The target is a CheW-like domain-containing protein from the bacterium MnTg04, possibly only one domain of it. CheW-like domains are best known from the signalling assemblies of bacterial chemotaxis. The binder is an 86-residue minibinder built mostly from helices.

Target sequence: MSETGQELYSLLIPLAEMRLLVPRACVAEVVGFSVPEGNGSDRAWYLGNTRWDGRLVPTVSFEGCCGDQVPEAGRRSRVVIFHATGSALPGRFFGIVSQGFPQLVRVNPGVLRKEPDEKKNANLPILCQLRMVNEYPLVPDLEKLEAMIVDAGGS

Starting binder sequence: MEFNPNPENLSEEEKKFWKEFLFRHRWREVKVKLVNLLLGGFFVSEEELKRSVDRARDFAEKEFGMSLEEFARMLAKEYREAYRRQ

Predicted structure:
Amino acid sequence: MSETGQELYSLLIPLAEMRLLVPRACVAEVVGFSVPEGNGSDRAWYLGNTRWDGRLVPTVSFEGCCGDQVPEAGRRSRVVIFHATGSALPGRFFGIVSQGFPQLVRVNPGVLRKEPDEKKNANLPILCQLRMVNEYPLVPDLEKLEAMIVDAGGS
Amino acid sequence: MEFNPNPENLSEEEKKFWKEFLFRHRWREVKVKLVNLLLGGFFVSEEELKRSVDRARDFAEKEFGMSLEEFARMLAKEYREAYRRQ
């Protein structure tokens, strides 16, 4: 099979002070923000559940997962619904609150470089930081994030 | 609007990073498709599944010199190890 259909389509997800870069295939849908339901947990970053596709989808603040303040929701806020891999999160989906609609980008070696490992805390759900022209998005560790959600009581 | 890479300008460290980044990107894509298939294929048509399998095969052969079977076995082992570290 030819490689011509193997371009790396990714999404830049706007957060409050940063952007995440994830594979496009990881995202099932982007929906408007609604206040997540339930009592959440004792972890401020675990916001509760978003109703989506007849499901209750555990929804988190990525900033909060990194130890930062959970941003206030606004008119631009969205919930980005991710496919879970089933390795840690049995409910098959989780949501991350964003502060705008993700931007589709194509990534290749000519448009991105790895930044030095400025954040070396292995407990954070971050794989690395990238440099893309004038942007410095984070690549999240989605498997670690799923594990954190399970540990917080999500399903 | 795509940029064409210029591989002759990449250092050995940059080449290694790109290979690792590409692997993680493809690996997550393959895991999502496989999980959806195993759980009833809620988001996968037969055509999409075939394309995903073909991409996984090409990736396994080109980057790792593995058959798809060997690659799938490696992924299953990695999955078990990641689960236990929790």

Both chains are numbered sequentially. The target's site has three neighbouring parts. One is a greasy patch that includes Leu8, Leu21, Pro23, Leu127, Cys128, Leu130 and Val139. Next to it runs a loop from Val107 to Lys114, with proline and glycine in the middle and positive charge at Arg113 and Lys114. On the other side lies a more polar area around Cys26, His83, Ala84, Thr85, Arg92 and Glu143. The binder covers most of this with its first helix, while its N-terminal loop follows the 107–114 loop and its third helix reaches Gly86 and Ser87.

Every structure and every verdict on binding below is computed from a modelled interface, not measured. Each variant is compared with the working design, meaning the best one so far.

## Variant 1: F17E, F21M, Q86V

Together, these mutations are predicted to be highly damaging, so the starting design remains the working design. In it, the binder's Phe17 and Phe21, both on helix 1, sit in the greasy patch: Phe17 against Lys114, Cys128 and Leu130, Phe21 against Leu8, Leu21, Leu112 and Leu130. Gln86, at the C-terminus, only grazes Ala88. The model finds no reliable pose for the variant, so its new contacts can't be read. A likely contributor is Glu17, which would put a negative charge beside Cys128 and Leu130, but the three mutations aren't separated.

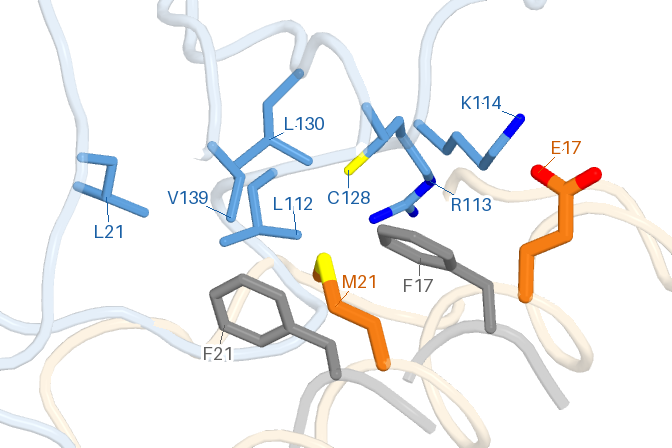
Close-up of F21M and F17E, laid onto the earlier design's pose, with the old side chains gray, the new ones orange and target residues including Leu21, Leu112, Lys114, Cys128 and Leu130 blue. Throughout, dashed lines are the polar contacts of just the one model drawn; a bond that most other predictions lack is treated as absent in the text.

## Variant 2: E2Y, K31Y, Y83S

Predicted binding is severely reduced, and the working design stays as it was. There, the binder's Glu2 in the N-terminal loop forms a salt bridge with the target's Arg106, and Lys31 on helix 1 forms another with Glu143 while resting on Thr85. Tyr83 on helix 3 packs against Ser87. Again there is no dependable pose to inspect. Tyrosine is uncharged, so neither salt bridge could survive, which may be part of the cause; the share of Y83S is unknown.

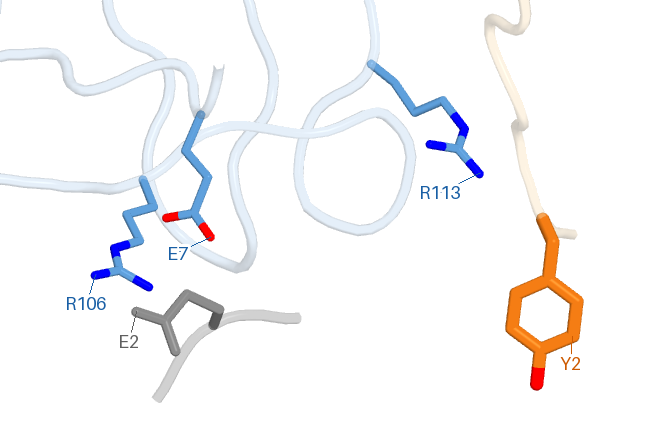
Close-up of E2Y, laid onto the earlier design's pose, with the target's Glu7, Arg106 and Arg113.

## Variant 3: R24W, V32I, V35Q

This set of helix 1 mutations is predicted to improve binding, and it becomes the working design. Arg24 touched only Leu127; Trp24 spreads over Pro23, Leu127 and Val139. Val32 packed on His83, and Ile32 also reaches Cys26 and Thr85. Gln35 keeps Val35's contact with Thr85 and adds a side-chain hydrogen bond to the backbone of Ala84. Each change plausibly suits its surroundings, with a broad aromatic on greasy residues and a polar group near exposed backbone, but the gain belongs to the set.

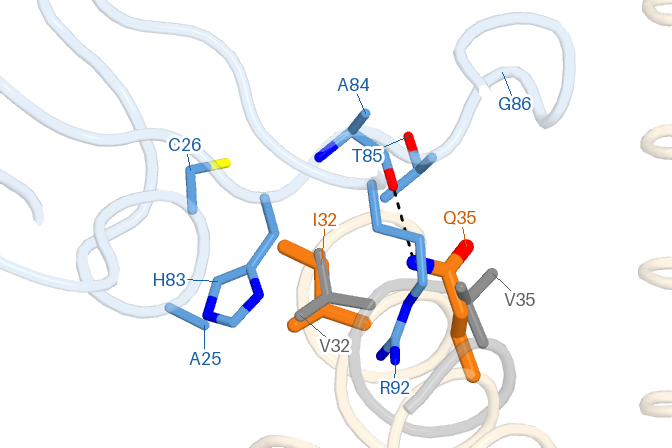
Close-up of V32I and V35Q, with target residues including Cys26, His83, Ala84 and Thr85.

## Variant 4: P7L, L10P, W18Y

The predicted effect is strongly negative, and nothing is carried forward. In the working design, Pro7 and Leu10 of the N-terminal loop lie along the target's Pro109, with Pro7 also on Gly110. Trp18 on helix 1 covers Leu8, Val107, Asn108, Pro109 and Leu112. The variant yields no trustworthy pose. Tyrosine is smaller than tryptophan and may cover less of that surface, yet the two loop mutations could matter just as much.

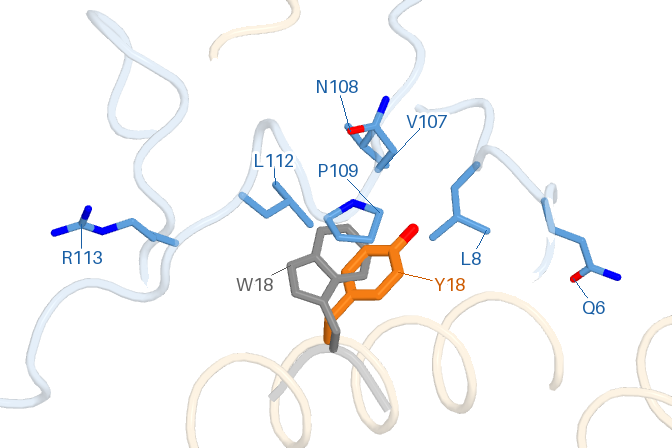
Close-up of W18Y, with target residues including Leu8, Val107, Asn108, Pro109 and Leu112.

## Variant 5: E2D

Predicted binding is essentially unchanged, so the working design is kept. By this stage Glu2 no longer holds a steady contact with the target, and Asp2 doesn't find one either. The mutation keeps the negative charge and shortens the side chain by one carbon. With nothing at the interface to lose, a neutral result is unsurprising.

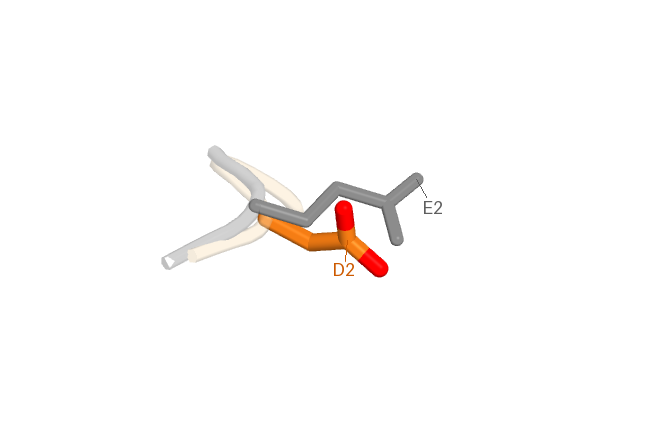
Close-up of E2D, where no target residue is close enough to be drawn.

## Variant 6: Y79E

This single mutation is predicted to impair binding, and it is dropped. Tyr79 sits on helix 3, where it just brushes the target's Gly86. Glu79 is equally marginal, skimming Thr85 and Gly86. The contacts are so slight in both cases that they don't explain the loss.

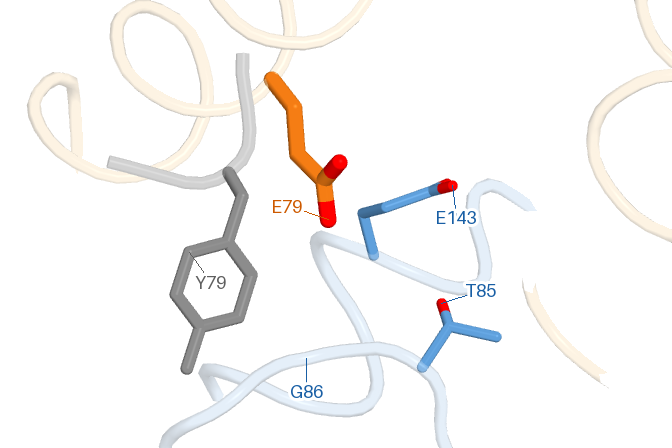
Close-up of Y79E, with the old binder laid onto the new pose and the target's Thr85, Gly86 and Glu143.

## Variant 7: P7S, F17P, F21Y

The modelled interaction gets weaker, and the working design stands. Ser7 only skims Gly110, where Pro7 packed on Pro109 and Gly110. Pro17 touches Arg113 and Lys114 but loses Phe17's contact with Leu130. Tyr21, by contrast, looks busier than Phe21: it keeps Leu8 and Leu21, adds Val107, Leu112 and Val139, and hydrogen-bonds to Ser10. Elsewhere, the binder's Phe3 lets go of Leu112, Arg113 and Arg131. Proline fits poorly inside a helix, so F17P is a reasonable suspect, though not an isolated one.

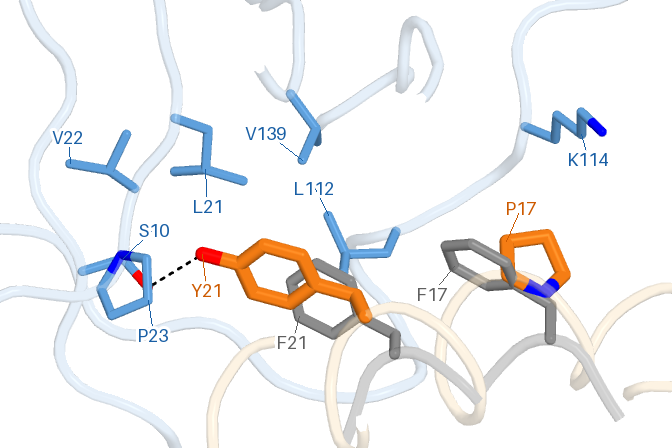
Close-up of F21Y and F17P, with target residues including Ser10, Leu21, Leu112, Lys114 and Val139.

## Variant 8: W18F

On its own, this mutation is predicted to be severely damaging, and it is not kept. Trp18 spans Leu8, Val107, Asn108, Pro109 and Leu112, whereas Phe18 retains only Pro109. Nearby, Pro7 loses its hold on Pro109 and Gly110. Phenylalanine is aromatic too, so the likeliest shortfall is size: the smaller ring doesn't cover the same stretch of target.

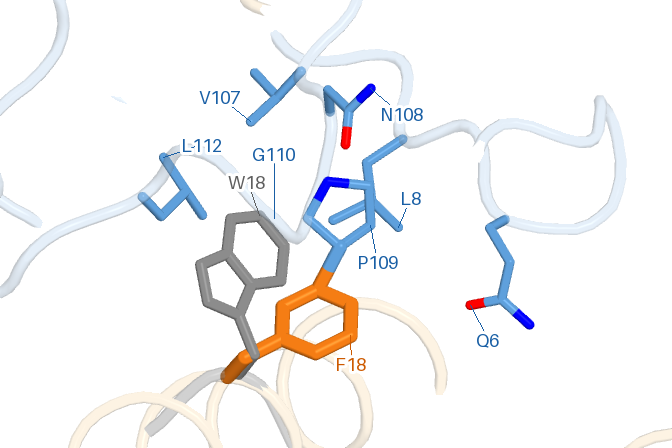
Close-up of W18F, with target residues including Leu8, Val107, Asn108, Pro109 and Leu112.

## Variant 9: N6Y

Predicted binding is reduced, and the working design carries on. Asn6, in the N-terminal loop, has only a glancing contact with Arg113; Tyr6 has a similarly thin one with Gly110. The larger change is around it, as the whole pose shifts and Phe3 loses Leu112, Arg113 and Arg131, while Phe21 gains Leu130. The bulk of tyrosine may disturb how the loop lies, since Tyr6 gains little contact in return.

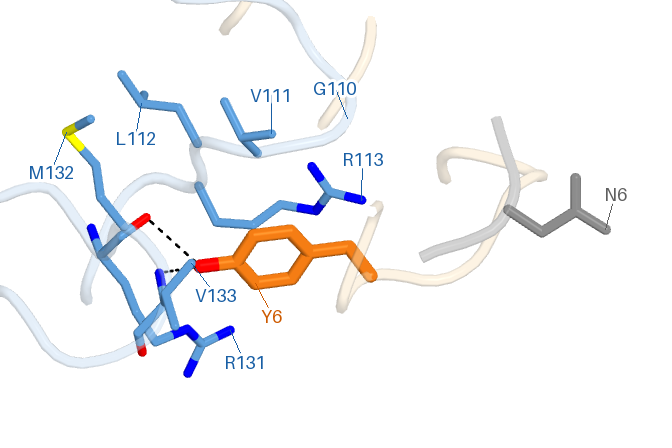
Close-up of N6Y, with the old binder laid onto the new pose and target residues including Gly110, Leu112, Arg113 and Arg131.

## Variant 10: R26L

The modelled interaction gets much stronger, and this becomes the working design. Position 26 is on helix 1, and both Arg26 and Leu26 pack against the target's Leu8. What changes is the chemistry: a nonpolar side chain now meets a nonpolar one, with no charge held against it, which is the probable reason for the gain. Other shifts are mixed. Ile32 picks up Ala25 and Arg85 bonds to the backbone of Gly86, but Glu14 loses Arg113 and His25 loses a hydrogen bond to the backbone of Tyr9.

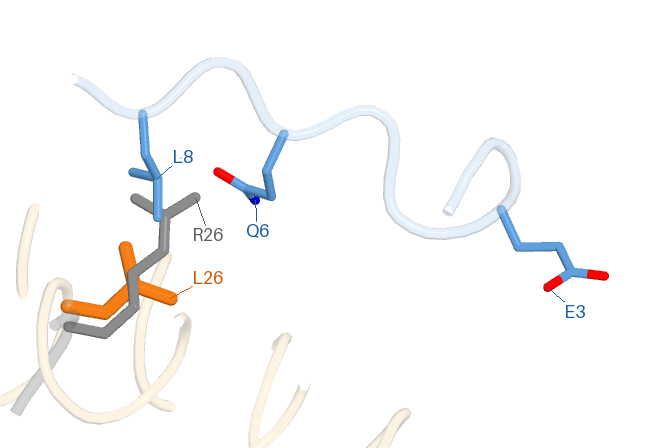
Close-up of R26L, with the target's Glu3, Gln6 and Leu8.

## Variant 11: L22A

This mutation is predicted to be advantageous, and it is carried forward. Leu22 on helix 1 packs on Leu8, while Ala22 hardly reaches it. Meanwhile Trp18 recovers contact with Leu8, Trp24 with Leu127, and Glu14 with Arg113. There are costs too, as Leu10 leaves Pro109 and Arg28 leaves Thr85. The smaller side chain may simply give its neighbours room to settle.

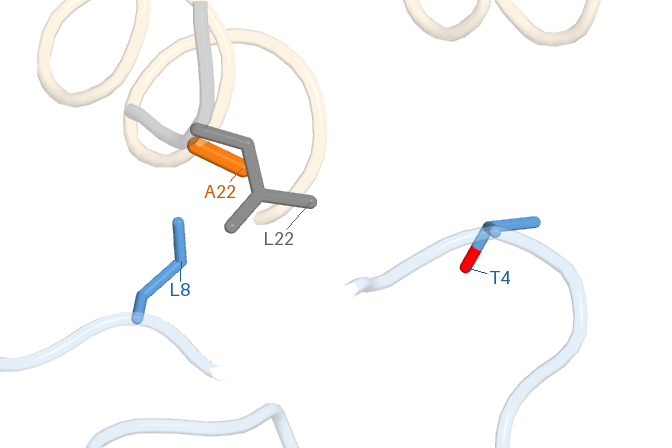
Close-up of L22A, with the target's Thr4 and Leu8.

## Variant 12: P5K, R28L, N36L

Taken together, these are predicted to be tolerated, with no real change, so the working design is retained. Lys5 in the loop only grazes Gly110 and Arg113, where Pro5 packed on Gly110. On helix 1, Leu28 gives up Arg28's hydrogen bond to Thr85 but packs on Thr85 as well as Pro23 and Cys26. Leu36 loses Asn36's hydrogen bonds to His83 and Arg92 and packs on His83 instead. Greasy contact may be making up for the lost polar contact, though individual effects could also be cancelling out.

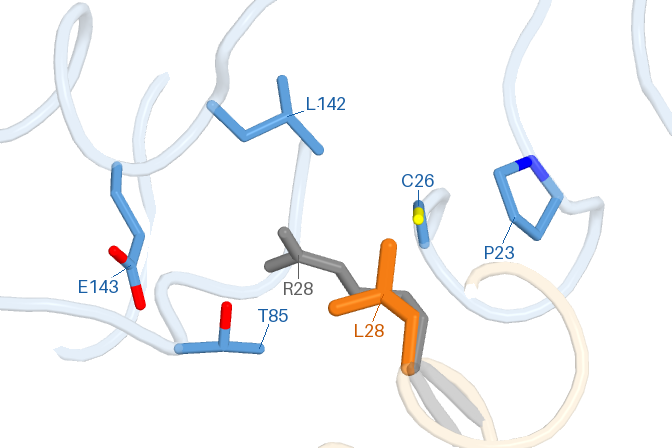
Close-up of R28L, with target residues including Pro23, Cys26, Thr85 and Glu143.

## Variant 13: F3I

Predicted binding is unchanged, and the working design stays. That is surprising on paper: Phe3 touches Val111, Leu112, Arg113, Arg131, Met132 and Val133, and Ile3 holds no steady contact at all. The only gain is Phe17 reaching Leu112. The contacts don't account for this neutral result, but they do warn against judging a residue by how many neighbours it has.

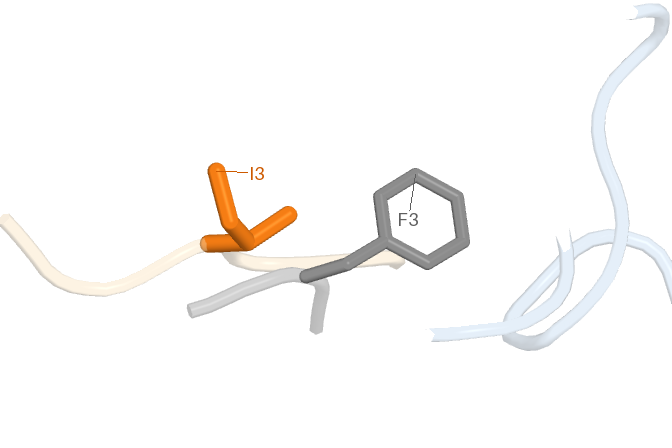
Close-up of F3I, with the old binder laid onto the new pose and no target residue close enough to be drawn.

## Variant 14: L10Y, R55N, F59K

The predicted effect is negative, and the set is discarded. Tyr10 actually gains at the loop, packing on Pro109 as well as Arg113 and hydrogen-bonding to the backbone of Pro109. On helix 2, Arg55 packs on Gln6 and bonds to the backbone of Glu7; Asn55 scarcely meets Gln6. Residue 59, also on helix 2, has no steady target contact before or after. The shorter Asn55 may account for some of the loss, but no variant tests it alone.

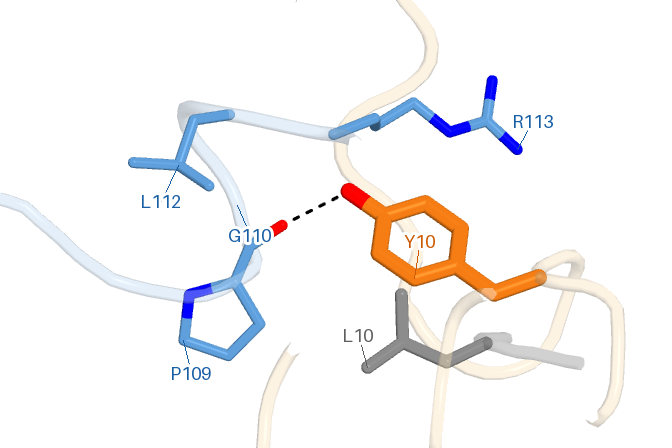
Close-up of L10Y, with the target's Pro109, Gly110, Leu112 and Arg113.

## Variant 15: R85N

Predicted binding holds level, so the working design is unaltered. Arg85, on helix 3, hydrogen-bonds to the backbone of Gly86 and Leu89 and packs on Ser87. Asn85 keeps only Ser87. Its shorter side chain probably can't reach the rest, and those bonds appear to add little in the model.

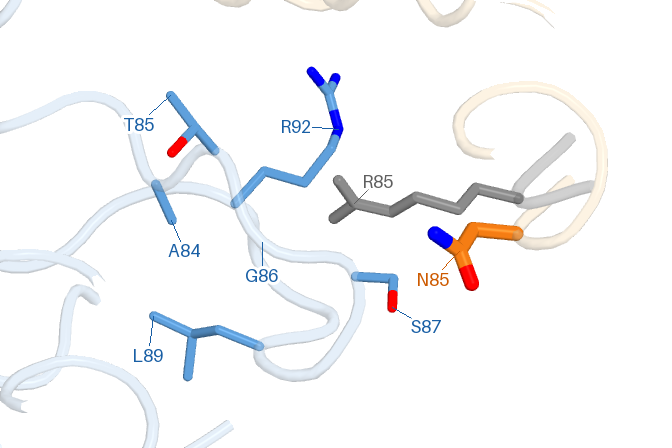
Close-up of R85N, with target residues including Gly86, Ser87 and Leu89.

## Variant 16: D58E

This mutation is predicted to be tolerated, with no meaningful difference, and it isn't adopted. Asp58 on helix 2 has no steady target contact, and the slightly longer Glu58 merely grazes Ser2. The charge is the same and the interface hardly changes, which fits a neutral outcome.

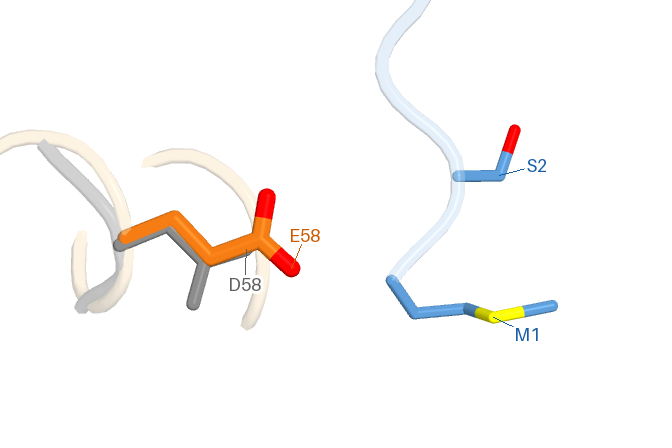
Close-up of D58E, with the target's Met1 and Ser2.

## The best design

The overall best is the working design reached with L22A. It carries R24W, V32I, V35Q, R26L and L22A, and its predicted binding is far better than the starting design's.

Final binder sequence: MEFNPNPENLSEEEKKFWKEFAFWHLWREVKIKLQNLLLGGFFVSEEELKRSVDRARDFAEKEFGMSLEEFARMLAKEYREAYRRQ

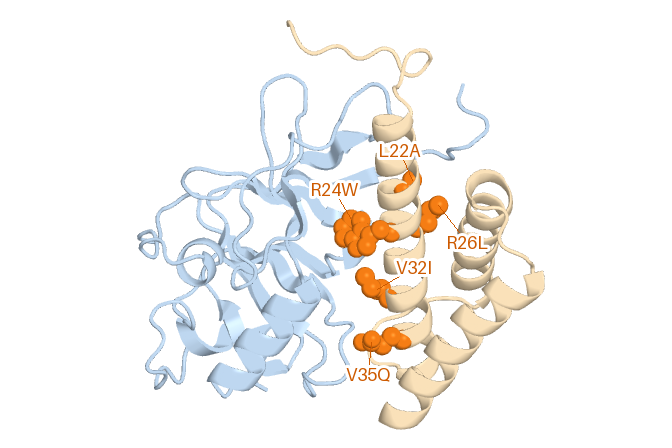
The whole final complex, with the target pale blue, the binder pale orange and the side chains that differ from the start shown as orange spheres.

## What this target wants from a binder

The predictions favor a first helix that is greasy where it crosses the patch and polar where it nears the 83–92 region. The clearest requirement is tryptophan at position 18, over Leu8 and the 107–112 stretch, because phenylalanine alone costs a great deal. Position 26 wants a nonpolar side chain such as leucine against Leu8, not a charged one, and position 22 prefers small alanine to leucine.

Trp24, Ile32 and Gln35 are favored as a group, without knowing which matters most. Keeping Phe17 and Phe21 is sensible, since every set that replaced them did worse, but neither was tested alone. The same caution covers Pro7 and Leu10 in the loop, Lys31 facing Glu143, and Arg55 near Gln6.

Avoid tyrosine at position 6 and glutamate at position 79, even though neither site makes much contact. There is more freedom at position 3, which accepts isoleucine, at 85, which accepts asparagine, and at 2 and 58, where swapping one acid for the other changes nothing. Positions 5, 28 and 36 tolerated their mutations only as a set. The broader lesson is to match side-chain size and polarity to the surface beneath, and not to rely on contact counts alone.